Redesigning a minibinder against TsaE: an annotated walk-through

The target is the tRNA threonylcarbamoyladenosine biosynthesis protein TsaE from Bacteroidota, a member of a family that helps bacteria make a conserved tRNA modification. The binder is a minibinder of 67 residues, made of four helices joined by loops.

Target sequence (TsaE): MTENNFSQKITTLKGLEKAAKQLIDWFPDQRVFAFYGKMGAGKTTFIQAVCRILGTPDNVTSPTFALINEYKTETGNSIFHFDFYRIKDMEEAFDLGYEDYFYSGQHCLIEWPEKIEPLLPPKYVEVKIEVGKDEERFLSAKLV

Starting binder sequence: SEYAEALKEFSPEEIAEGRAIQKERLKKAFADPEKKAKLLAKLAKEPEAYAKEYLEILKERRKKAQQ

The predicted pose of the binder on its target:
């Protein structure tokens, strides 16, 4: 709960769901999660699992061209899912109104956060997904 | 969140006026490479500065409207 670091090795789909639940439970007071990893590392797949843990009904896809998707949870809260892969200038994030999301108190799940590093809030969970052998994934996370 | 709670105190008209002012400042900052770099450097040190500036805009507008 109060510790900075978290690590998991993911080798199966069931392990993916378990890691997503453990990530959320490890940082129960955090809402902004920035996901780092190379193209194809499984960021969107892992975010889908996180969304299921948080109680979304369905249909989580990467918002690559739209920059943001909003999902409603069964409790009426929102999850804001960002993908900054195609952003050309940080001004686009300002035009989106990023501050209204990052400081909303709702969950923000951010793909390609390195594209907007200066805009990240003072506290957020840095999640790194690394690819190992045989399609294994290593997830690590810390509170920044 | 403190930001979200603070925003609830303002009417839709106050929010829209504040956004127009903020947007104009943003356009000026991004049109000048030196101003853009200064804005981003400030945010790297004070990540909440942009959101706080918006709240200050709203507070100033309300104070002026009450005179």
């Amino acid at each position: 709960m109060t510790e900075n670091n978290f690590s998991q090795k993911i080798t199966t789909l069931k392990g993916l769901e378990k890691a997503a639940k453990q990530l959320i439970d490890w940082f129960p007071d955090q809402r902004v999660f920035a996901f780092y990893g190379k193209m194809g590392a499984g960021k969107t797949t892992f975010i889908q699992a996180v969304c299921r843990i948080l109680g979304t009904p369905d249909n989580v896809t990467s918002p690559t061209f739209a920059l943001i998707n909003e999902y409603k949870t069964e409790t009426g809260n929102s999850i804001f899912h960002f993908d900054f892969y195609r952003i050309k200038d940080m001004e686009e994030a300002f035009d989106l109104g990023y501050e209204d999301y990052f400081y909303s108190g709702q969950h923000c799940l951010i793909e390609w956060p390195e594209k907007i590093e200066p805009l990240l809030p003072p506290k957020y969970v840095e999640v790194k997904i690394e690819v190992g052998k045989d399609e294994e994934r290593f997830l690590s996370a810390k509170l920044v | 969140s403190e930001y979200a709670e603070a925003l609830k105190e303002f009417s839709p008209e106050e929010i829209a006026e504040g956004r127009a002012i903020q947007k104009e400042r943003l356009k000026k900052a991004f049109a000048d490479p030196e101003k853009k770099a200064k804005l981003l450097a400030k945010l790297a040190k004070e990540p909440e500065a942009y959101a706080k500036e918006y709240l200050e805009i709203l507070k100033e507008r309300r104070k002026k409207a009450q005179q």

The complexes described here were modelled by computer, and the designs were compared by scoring those modelled interfaces; nothing was measured at the bench.

The site on the target has two characters. One is acidic: D89, E91, D95, E99 and D100 offer negative charge. The other is greasy: M90 and F94 on a helix, Y98 and Y103 nearby, and a proline-rich stretch at P118, P121 and P122. In the starting model, the binder's R19 (helix 2) formed a salt bridge with E99 and D100, and its K36 (helix 3) did the same with D89. The binder's L26 and F30 (helix 2), L39, L40 and L43 (helix 3) and Y50 (helix 4) all gathered around the target's F94. At the other end, the binder's S1, Y3, A4, P47, E48 and A51 lay against Y103 and its neighbours.

Each trial below changed one or more binder residues in the best design so far, called the incumbent. A mutation was carried forward only if the new design was predicted to do better.

Trial 1. The mutations were Q22A in helix 2 together with E48D and L55I in helix 4. Compared with the incumbent, here the starting design, the combination was predicted to produce looser binding, so the incumbent stayed. Q22 had only brushed the target's E99, and A22 lost even that. D48, still acidic but one carbon shorter, kept its place against Y103 and P122. Position 55 had no steady contact before or after. The lost touch at E99 may have contributed, but three changes made together cannot be separated.

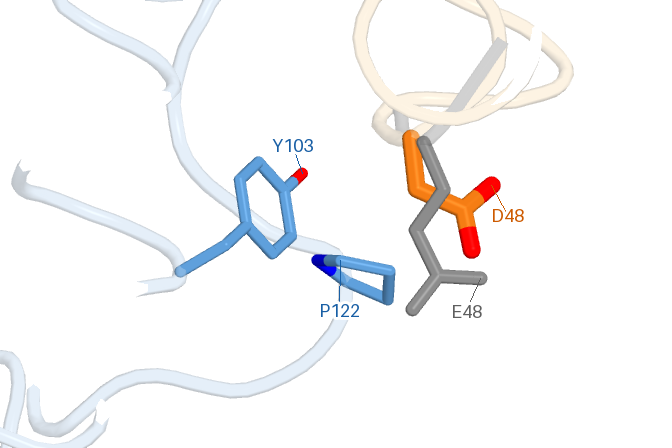
Close-up of E48D, with the old side chain in gray, the new one in orange and the target's Y103 and P122 in blue. Only one of the repeated predictions is pictured each time, with dashes for its possible hydrogen bonds; the text follows the consensus of the predictions, so the two can differ.

Trial 2. The mutation was L26S, in helix 2. After it, the binder was predicted to hold on to the target more tightly than the incumbent did, and S26 was carried forward. L26 had rested on the target's F94, and the much smaller, polar serine still did. The listed contacts therefore do not explain the gain. They show only that a large greasy side chain was not essential at this position.

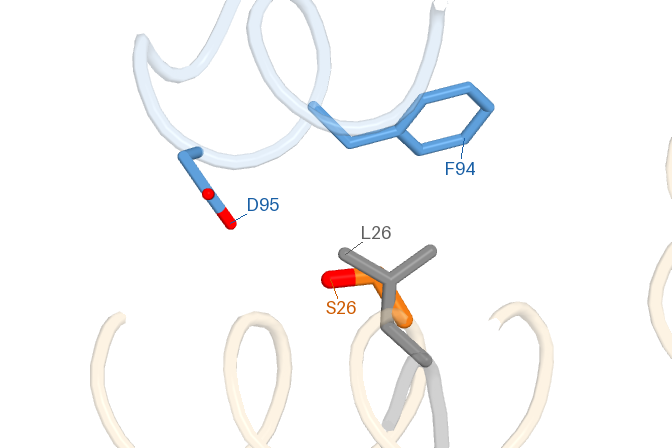
Close-up of L26S beside the target's F94 and D95.

Trial 3. The mutation was A4L, near the start of helix 1. With it, the complex was predicted to form far less readily than the incumbent's, and A4 was kept. The small alanine had sat snugly against the target's S104. The bulkier leucine made only glancing contact with S104 and Y103, and elsewhere the binder's Q22 lost a hydrogen bond to E99. The likely reason is size: leucine probably needs more room than this spot offers.

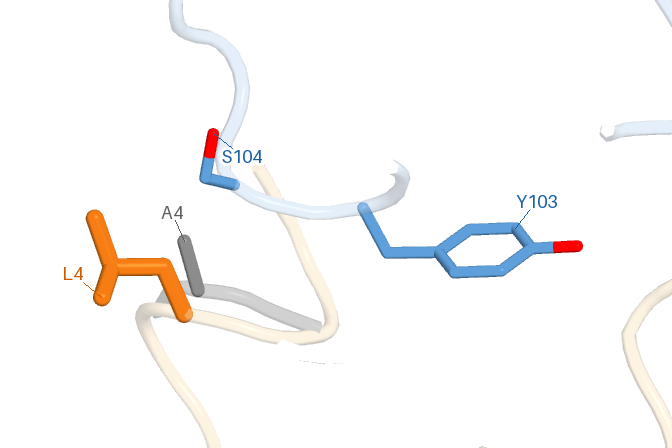
Close-up of A4L beside the target's Y103 and S104.

Trial 4. The mutations were A4R in helix 1 with Q22E and K27A in helix 2. Predicted affinity, with the incumbent as reference, decreased greatly, and none of the three was kept. The model no longer settled on a reliable way of docking, so there are no new contacts to read. Before the change, A4 lay against S104, Q22 hydrogen-bonded to E99 and K27 grazed E91. Q22E put a negative charge where the target is already negative, and K27A removed a positive one. Both would be expected to hurt, though the trial cannot say how much each mattered, or how much A4R did.

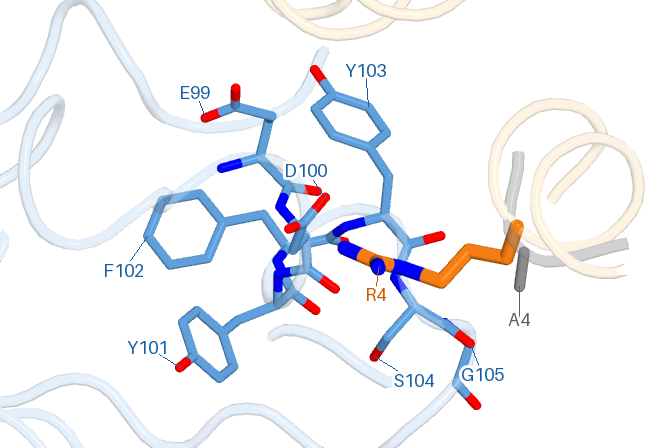
Close-up of A4R, with the variant laid onto the earlier design's pose, beside the target's E99, D100, Y101, F102, Y103, S104 and G105.

Trial 5. The mutation was R19Y, in the middle of helix 2. Compared with the incumbent, it was predicted to produce far looser binding, and R19 stayed. The arginine had made a salt bridge with the target's E99 and D100. Tyrosine is large too, but it carries no positive charge, and the docked arrangement could no longer be predicted with any assurance. The loss of charge pairing is the probable cause.

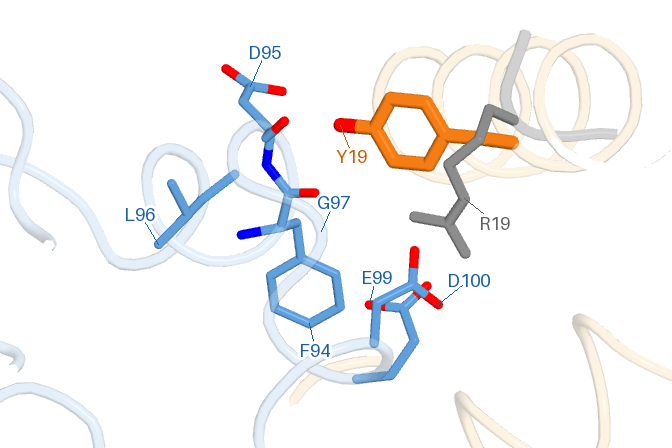
Close-up of R19Y, with the variant laid onto the earlier design's pose, beside the target's F94, D95, L96, G97, E99 and D100.

Trial 6. The mutations were F10Y in the loop after helix 1, S26Y in helix 2 and Y50W in helix 4. After them, the binder was predicted to hold on to the target more tightly than the incumbent did, and all three were carried forward. Y10 touched nothing steadily, just as F10 had not. Y26 reached well beyond S26, lying against E91, F94 and D95 and hydrogen-bonding to D95. W50 kept Y50's packing against F94, Y98 and E99 and added a hydrogen bond to E99. Nearby, the binder's K27 gained salt bridges with E91 and D95, and F30 now also met D89. The wider contact surface probably helped, but the credit belongs to the set.

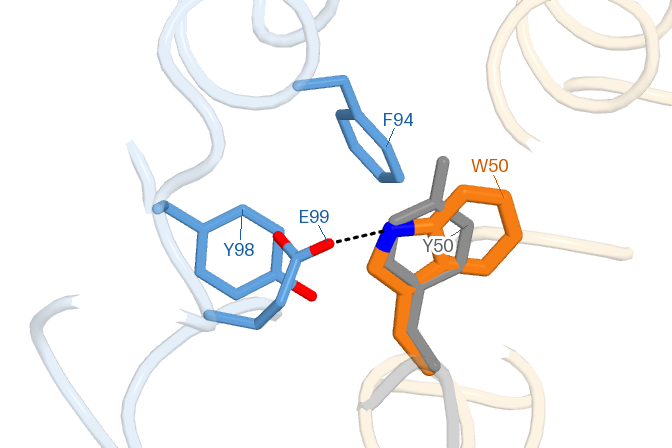
Close-up of Y50W beside the target's F94, Y98 and E99.

Trial 7. The mutation was R19E, in helix 2. With it, the complex was predicted to form far less readily than the incumbent's, and R19 stayed again. This swap reversed the charge: a side chain that had paired with the target's E99 and D100 became one of the same sign as both. No trustworthy docked pose emerged. Repulsion between like charges is the natural inference.

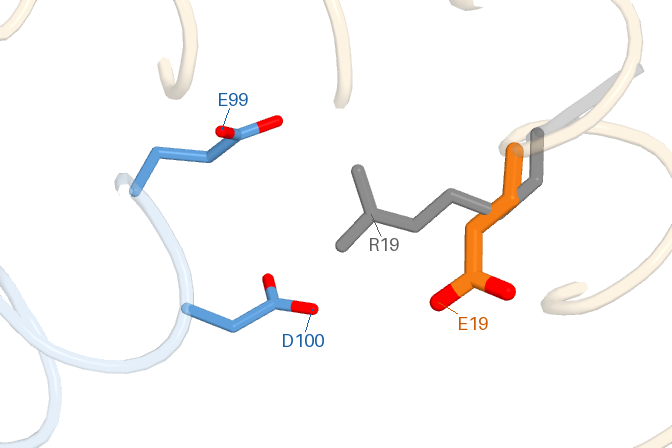
Close-up of R19E, with the variant laid onto the earlier design's pose, beside the target's E99 and D100.

Trial 8. The mutation was K35L, at the start of helix 3. Predicted affinity, with the incumbent as reference, was maintained, and the incumbent was left unchanged. Neither the lysine nor the leucine had a steady contact with the target. Exchanging a charged side chain for a greasy one would matter little to the interface at a position that does not take part in it.

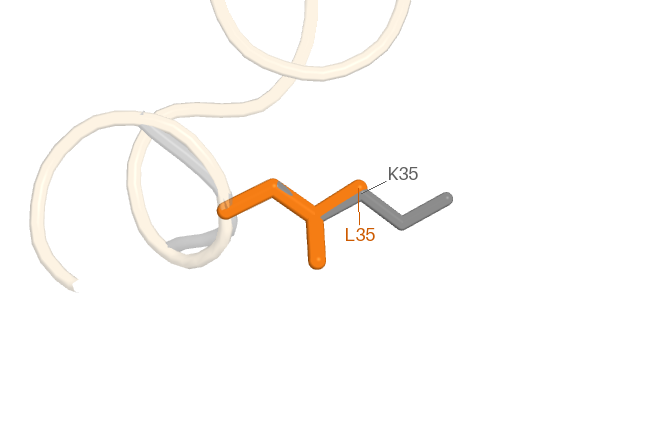
Close-up of K35L, where no target residue is close enough to be drawn.

Trial 9. The mutations were F30A in helix 2 with E48D and W50Y in helix 4. Compared with the incumbent, the combination was predicted to produce far looser binding, and all three were dropped. Before the change, F30 was in contact with D89, M90, E91 and F94, E48 with Y103 and P122, and W50 with F94, Y98 and E99. Afterwards the model gave no dependable pose. F30A removed the most bulk, which makes it a reasonable suspect, but this trial alone cannot assign the blame.

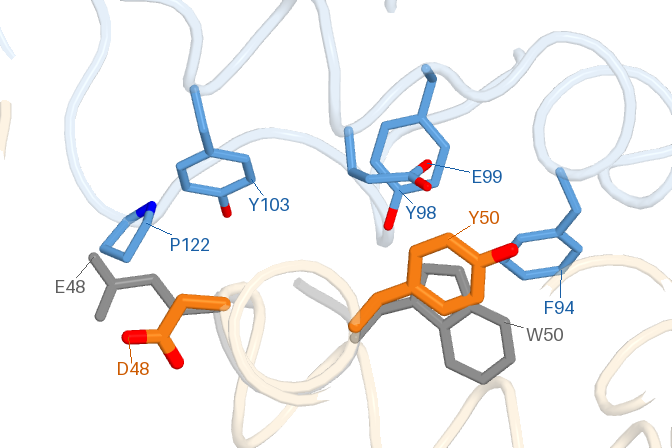
Close-up of W50Y and E48D beside the target's F94, Y98, E99, Y103 and P122.

Trial 10. The mutation was F30R, in helix 2. After it, the binder was predicted to hold on to the target far more loosely than the incumbent did, and F30 stayed. The target's D89 and E91 might seem to invite a positive charge here. But F30 also lay against M90 and F94, and with arginine in its place the docking became unreliable. Presumably the charge did not make up for the lost greasy, aromatic surface.

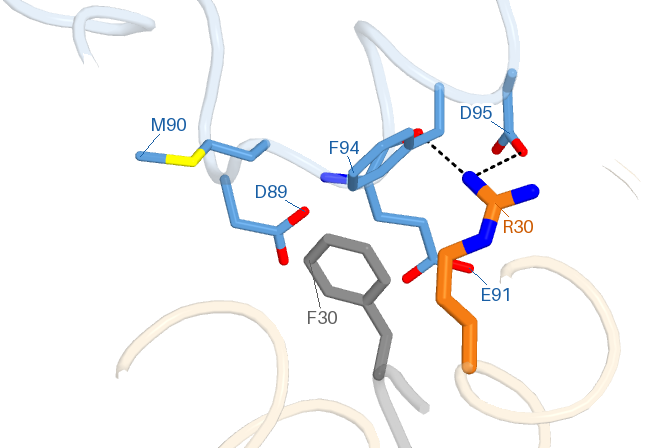
Close-up of F30R beside the target's D89, M90, E91, F94 and D95.

Trial 11. The mutation was A44F, near the end of helix 3. With it, the complex was predicted to form far less readily than the incumbent's, and A44 stayed. The alanine had only just met the target's P118. Phenylalanine offers more greasy surface, yet the model lost its firm placement of the binder. The side chain was probably too big for the space beside P118.

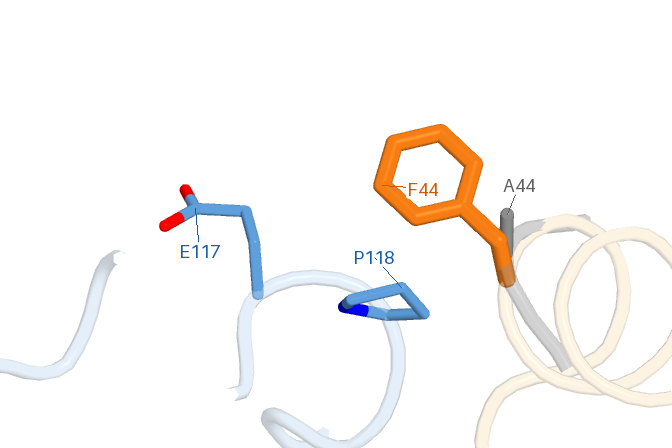
Close-up of A44F, with the variant laid onto the earlier design's pose, beside the target's E117 and P118.

Trial 12. The mutations were S1T at the binder's first residue with R19L and F30Y in helix 2. Predicted affinity, with the incumbent as reference, decreased greatly, and none was kept. S1 had used its side chain to hydrogen-bond to the backbone of the target's Y103, R19 had paired with E99 and D100, and F30 had covered D89, M90, E91 and F94. No convincing pose remained. R19L discarded a positive charge facing two acids, which would be expected to cost something, but the shares of the three cannot be told apart here.

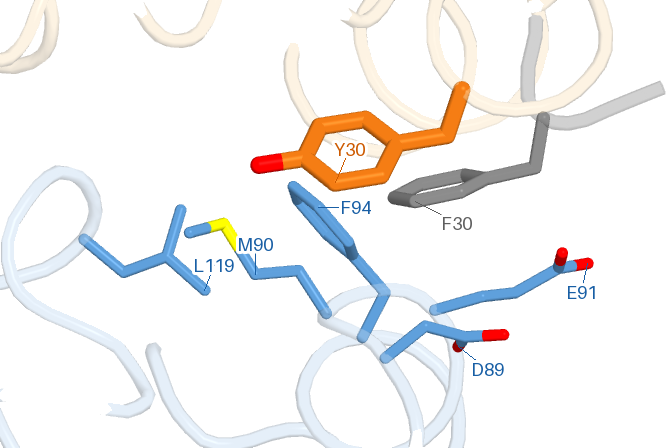
Close-up of F30Y beside the target's D89, M90, E91, F94 and L119.

Trial 13. The mutations were K27Y and F30M in helix 2 with L40W in helix 3. Compared with the incumbent, they were predicted to produce far looser binding, and all were dropped. K27 had formed salt bridges with the target's E91 and D95, F30 had its broad contact around M90 and F94, and L40 rested on M90. The new model could not place the binder with confidence. Losing K27's charge probably did harm, though its part cannot be separated from the other two.

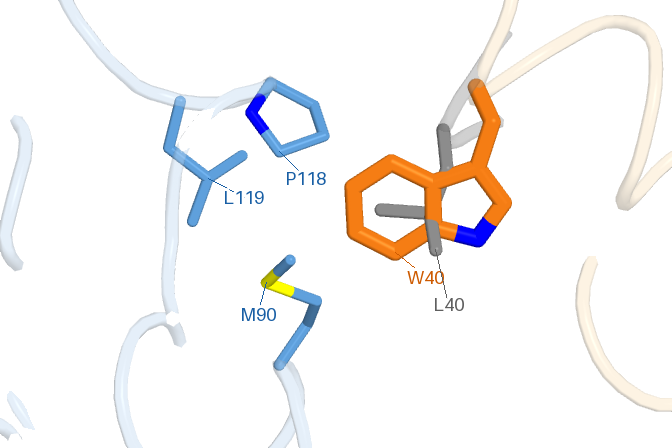
Close-up of L40W beside the target's M90, P118 and L119.

Trial 14. The mutation was F30Y, in helix 2, this time on its own. After it, the binder was predicted to hold on to the target far more loosely than the incumbent did, and F30 stayed. Y30 kept only a light touch on M90 and gave up D89, E91 and F94. The disturbance spread: K27 lost its salt bridge with D95, and L40 came away from M90. Tyrosine is still aromatic, so its added polar hydroxyl is the likely trouble.

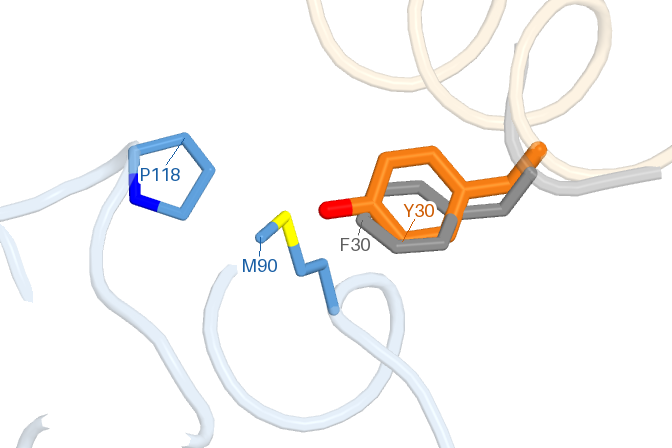
Close-up of F30Y, with the old binder laid onto the new pose, beside the target's M90 and P118.

Trial 15. The mutation was Y54K, in helix 4. With it, the complex was predicted to form more readily than the incumbent's, and K54 was carried forward. Y54 had no steady contact with the target. K54 lay against E99 and formed a salt bridge with both E99 and D100. W50 lost its hydrogen bond to E99 but kept its packing. A new positive charge facing two acids is the probable source of the gain.

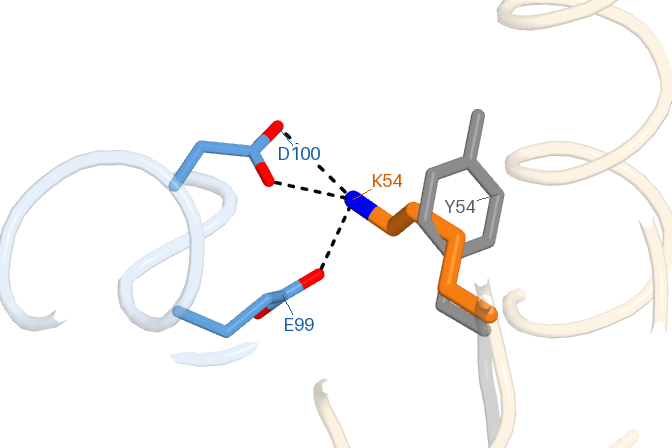
Close-up of Y54K beside the target's E99 and D100.

Trial 16. The mutations were Y26V in helix 2 with W50Y and K54F in helix 4. Predicted affinity, with the incumbent as reference, decreased greatly, and the incumbent stayed. V26 kept F94 but lost E91 and D95, along with the hydrogen bond to D95. Y50 held the same three neighbours as W50: F94, Y98 and E99. F54 touched nothing steadily, so the salt bridge with E99 and D100 was gone, and K27 lost its contacts with E91 and D95 as well. The shared theme is lost pairing with the target's acids, though no single mutation can be blamed.

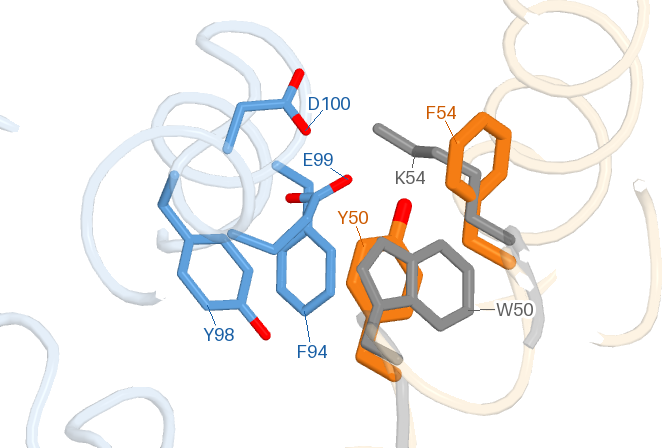
Close-up of W50Y and K54F beside the target's F94, Y98, E99 and D100.

Trial 17. The mutation was P47V, in the loop before helix 4. Compared with the incumbent, it was predicted to produce far looser binding, and P47 stayed. The proline had lain against the target's P121 and P122, while its backbone hydrogen-bonded to Y103. Valine is also greasy, so lost greasiness is not an obvious explanation. The docking was no longer predicted reliably, and the contacts do not show why.

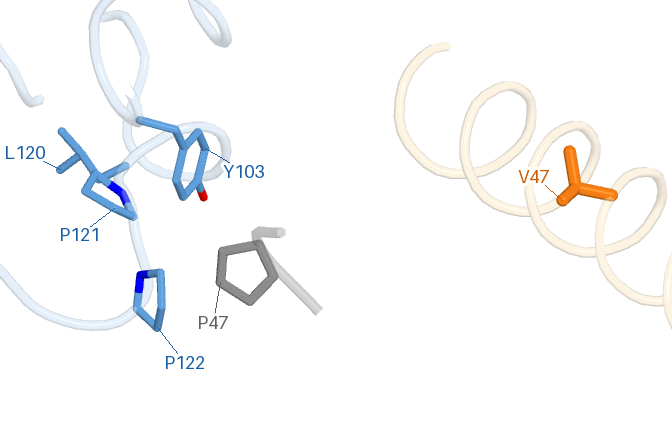
Close-up of P47V, with the variant laid onto the earlier design's pose, beside the target's Y103, L120, P121 and P122.

Trial 18. The mutation was F30A, in helix 2, now by itself. After it, the binder was predicted to hold on to the target far more loosely than the incumbent did, and F30 stayed. A30 had no steady contact at all. The binder's K23 gained a salt bridge with D95, but Y26 moved its hydrogen bond from D95 to D89, and K27 lost its salt bridge with E91. The new polar contacts evidently did not make up for the missing aromatic bulk.

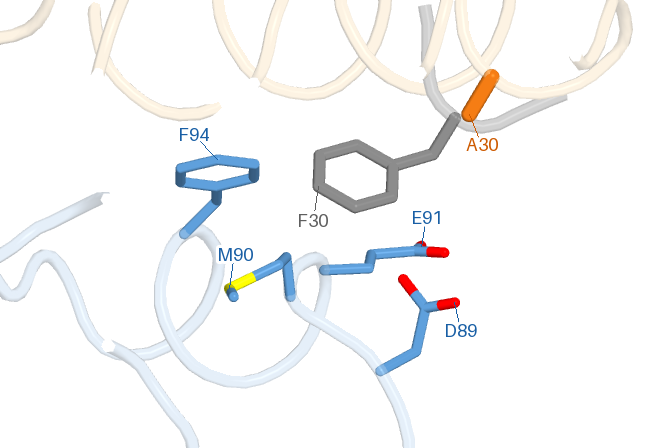
Close-up of F30A beside the target's D89, M90, E91 and F94.

The best design overall was therefore the one from trial 15. It differs from the start by F10Y, L26Y (reached by way of serine), Y50W and Y54K, and it was predicted to bind far more tightly than the starting design.

Final binder sequence: SEYAEALKEYSPEEIAEGRAIQKERYKKAFADPEKKAKLLAKLAKEPEAWAKEKLEILKERRKKAQQ

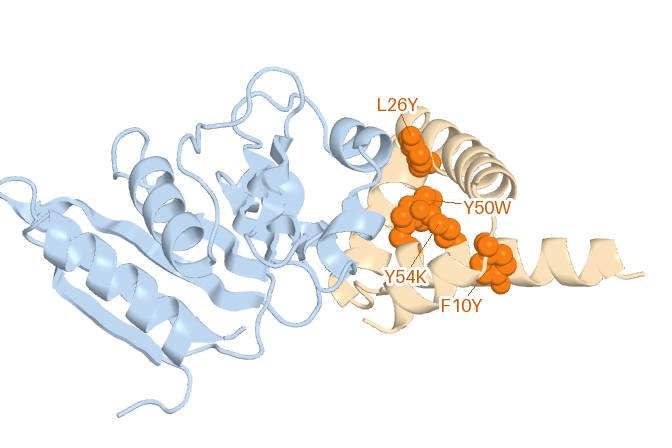
The whole final complex, with the target in pale blue, the binder in pale orange and the side chains that differ from the start shown as orange spheres.

What does this target want from a binder? The predictions favor a greasy, aromatic core with positive charge around it. The core is F30, set against the target's M90 and F94. Alanine, arginine and tyrosine each did far worse there when tried alone, and methionine did no better in company. So the position seems to need phenylalanine itself: large, aromatic and without a polar group. The binder's L39, L40 and L43 support it from helix 3, and only L40 was ever varied, in a combination that failed.

Around that core, the target's acids call for basic partners. R19 should stay positive, since tyrosine and glutamate each did far worse alone. K54 gave a predicted gain by itself through E99 and D100. K27 and K36 face acids too, and are best kept on the strength of their contacts; K27 was changed only alongside other residues, and K36 never was.

Small or rigid residues suit the edges. A4 and A44 appear to have little room to grow, as leucine at 4 and phenylalanine at 44 each did far worse. P47 did not tolerate valine.

Some positions remain less certain. At 26, serine beat leucine on its own, while tyrosine arrived in a winning set and valine in a losing one; tyrosine's contacts with E91, F94 and D95 make it a sensible choice, not a proven one. W50 likewise came in with others and was never tested alone. Aspartate at 48 appeared only in losing combinations, so glutamate is simply the safer option. Position 35 lies outside the interface and can probably be chosen for other reasons.

Above all, the predictions advise against placing negative charge opposite E99 and D100, against trimming or adding polarity to F30, and against forcing bulk in beside S104 or P118.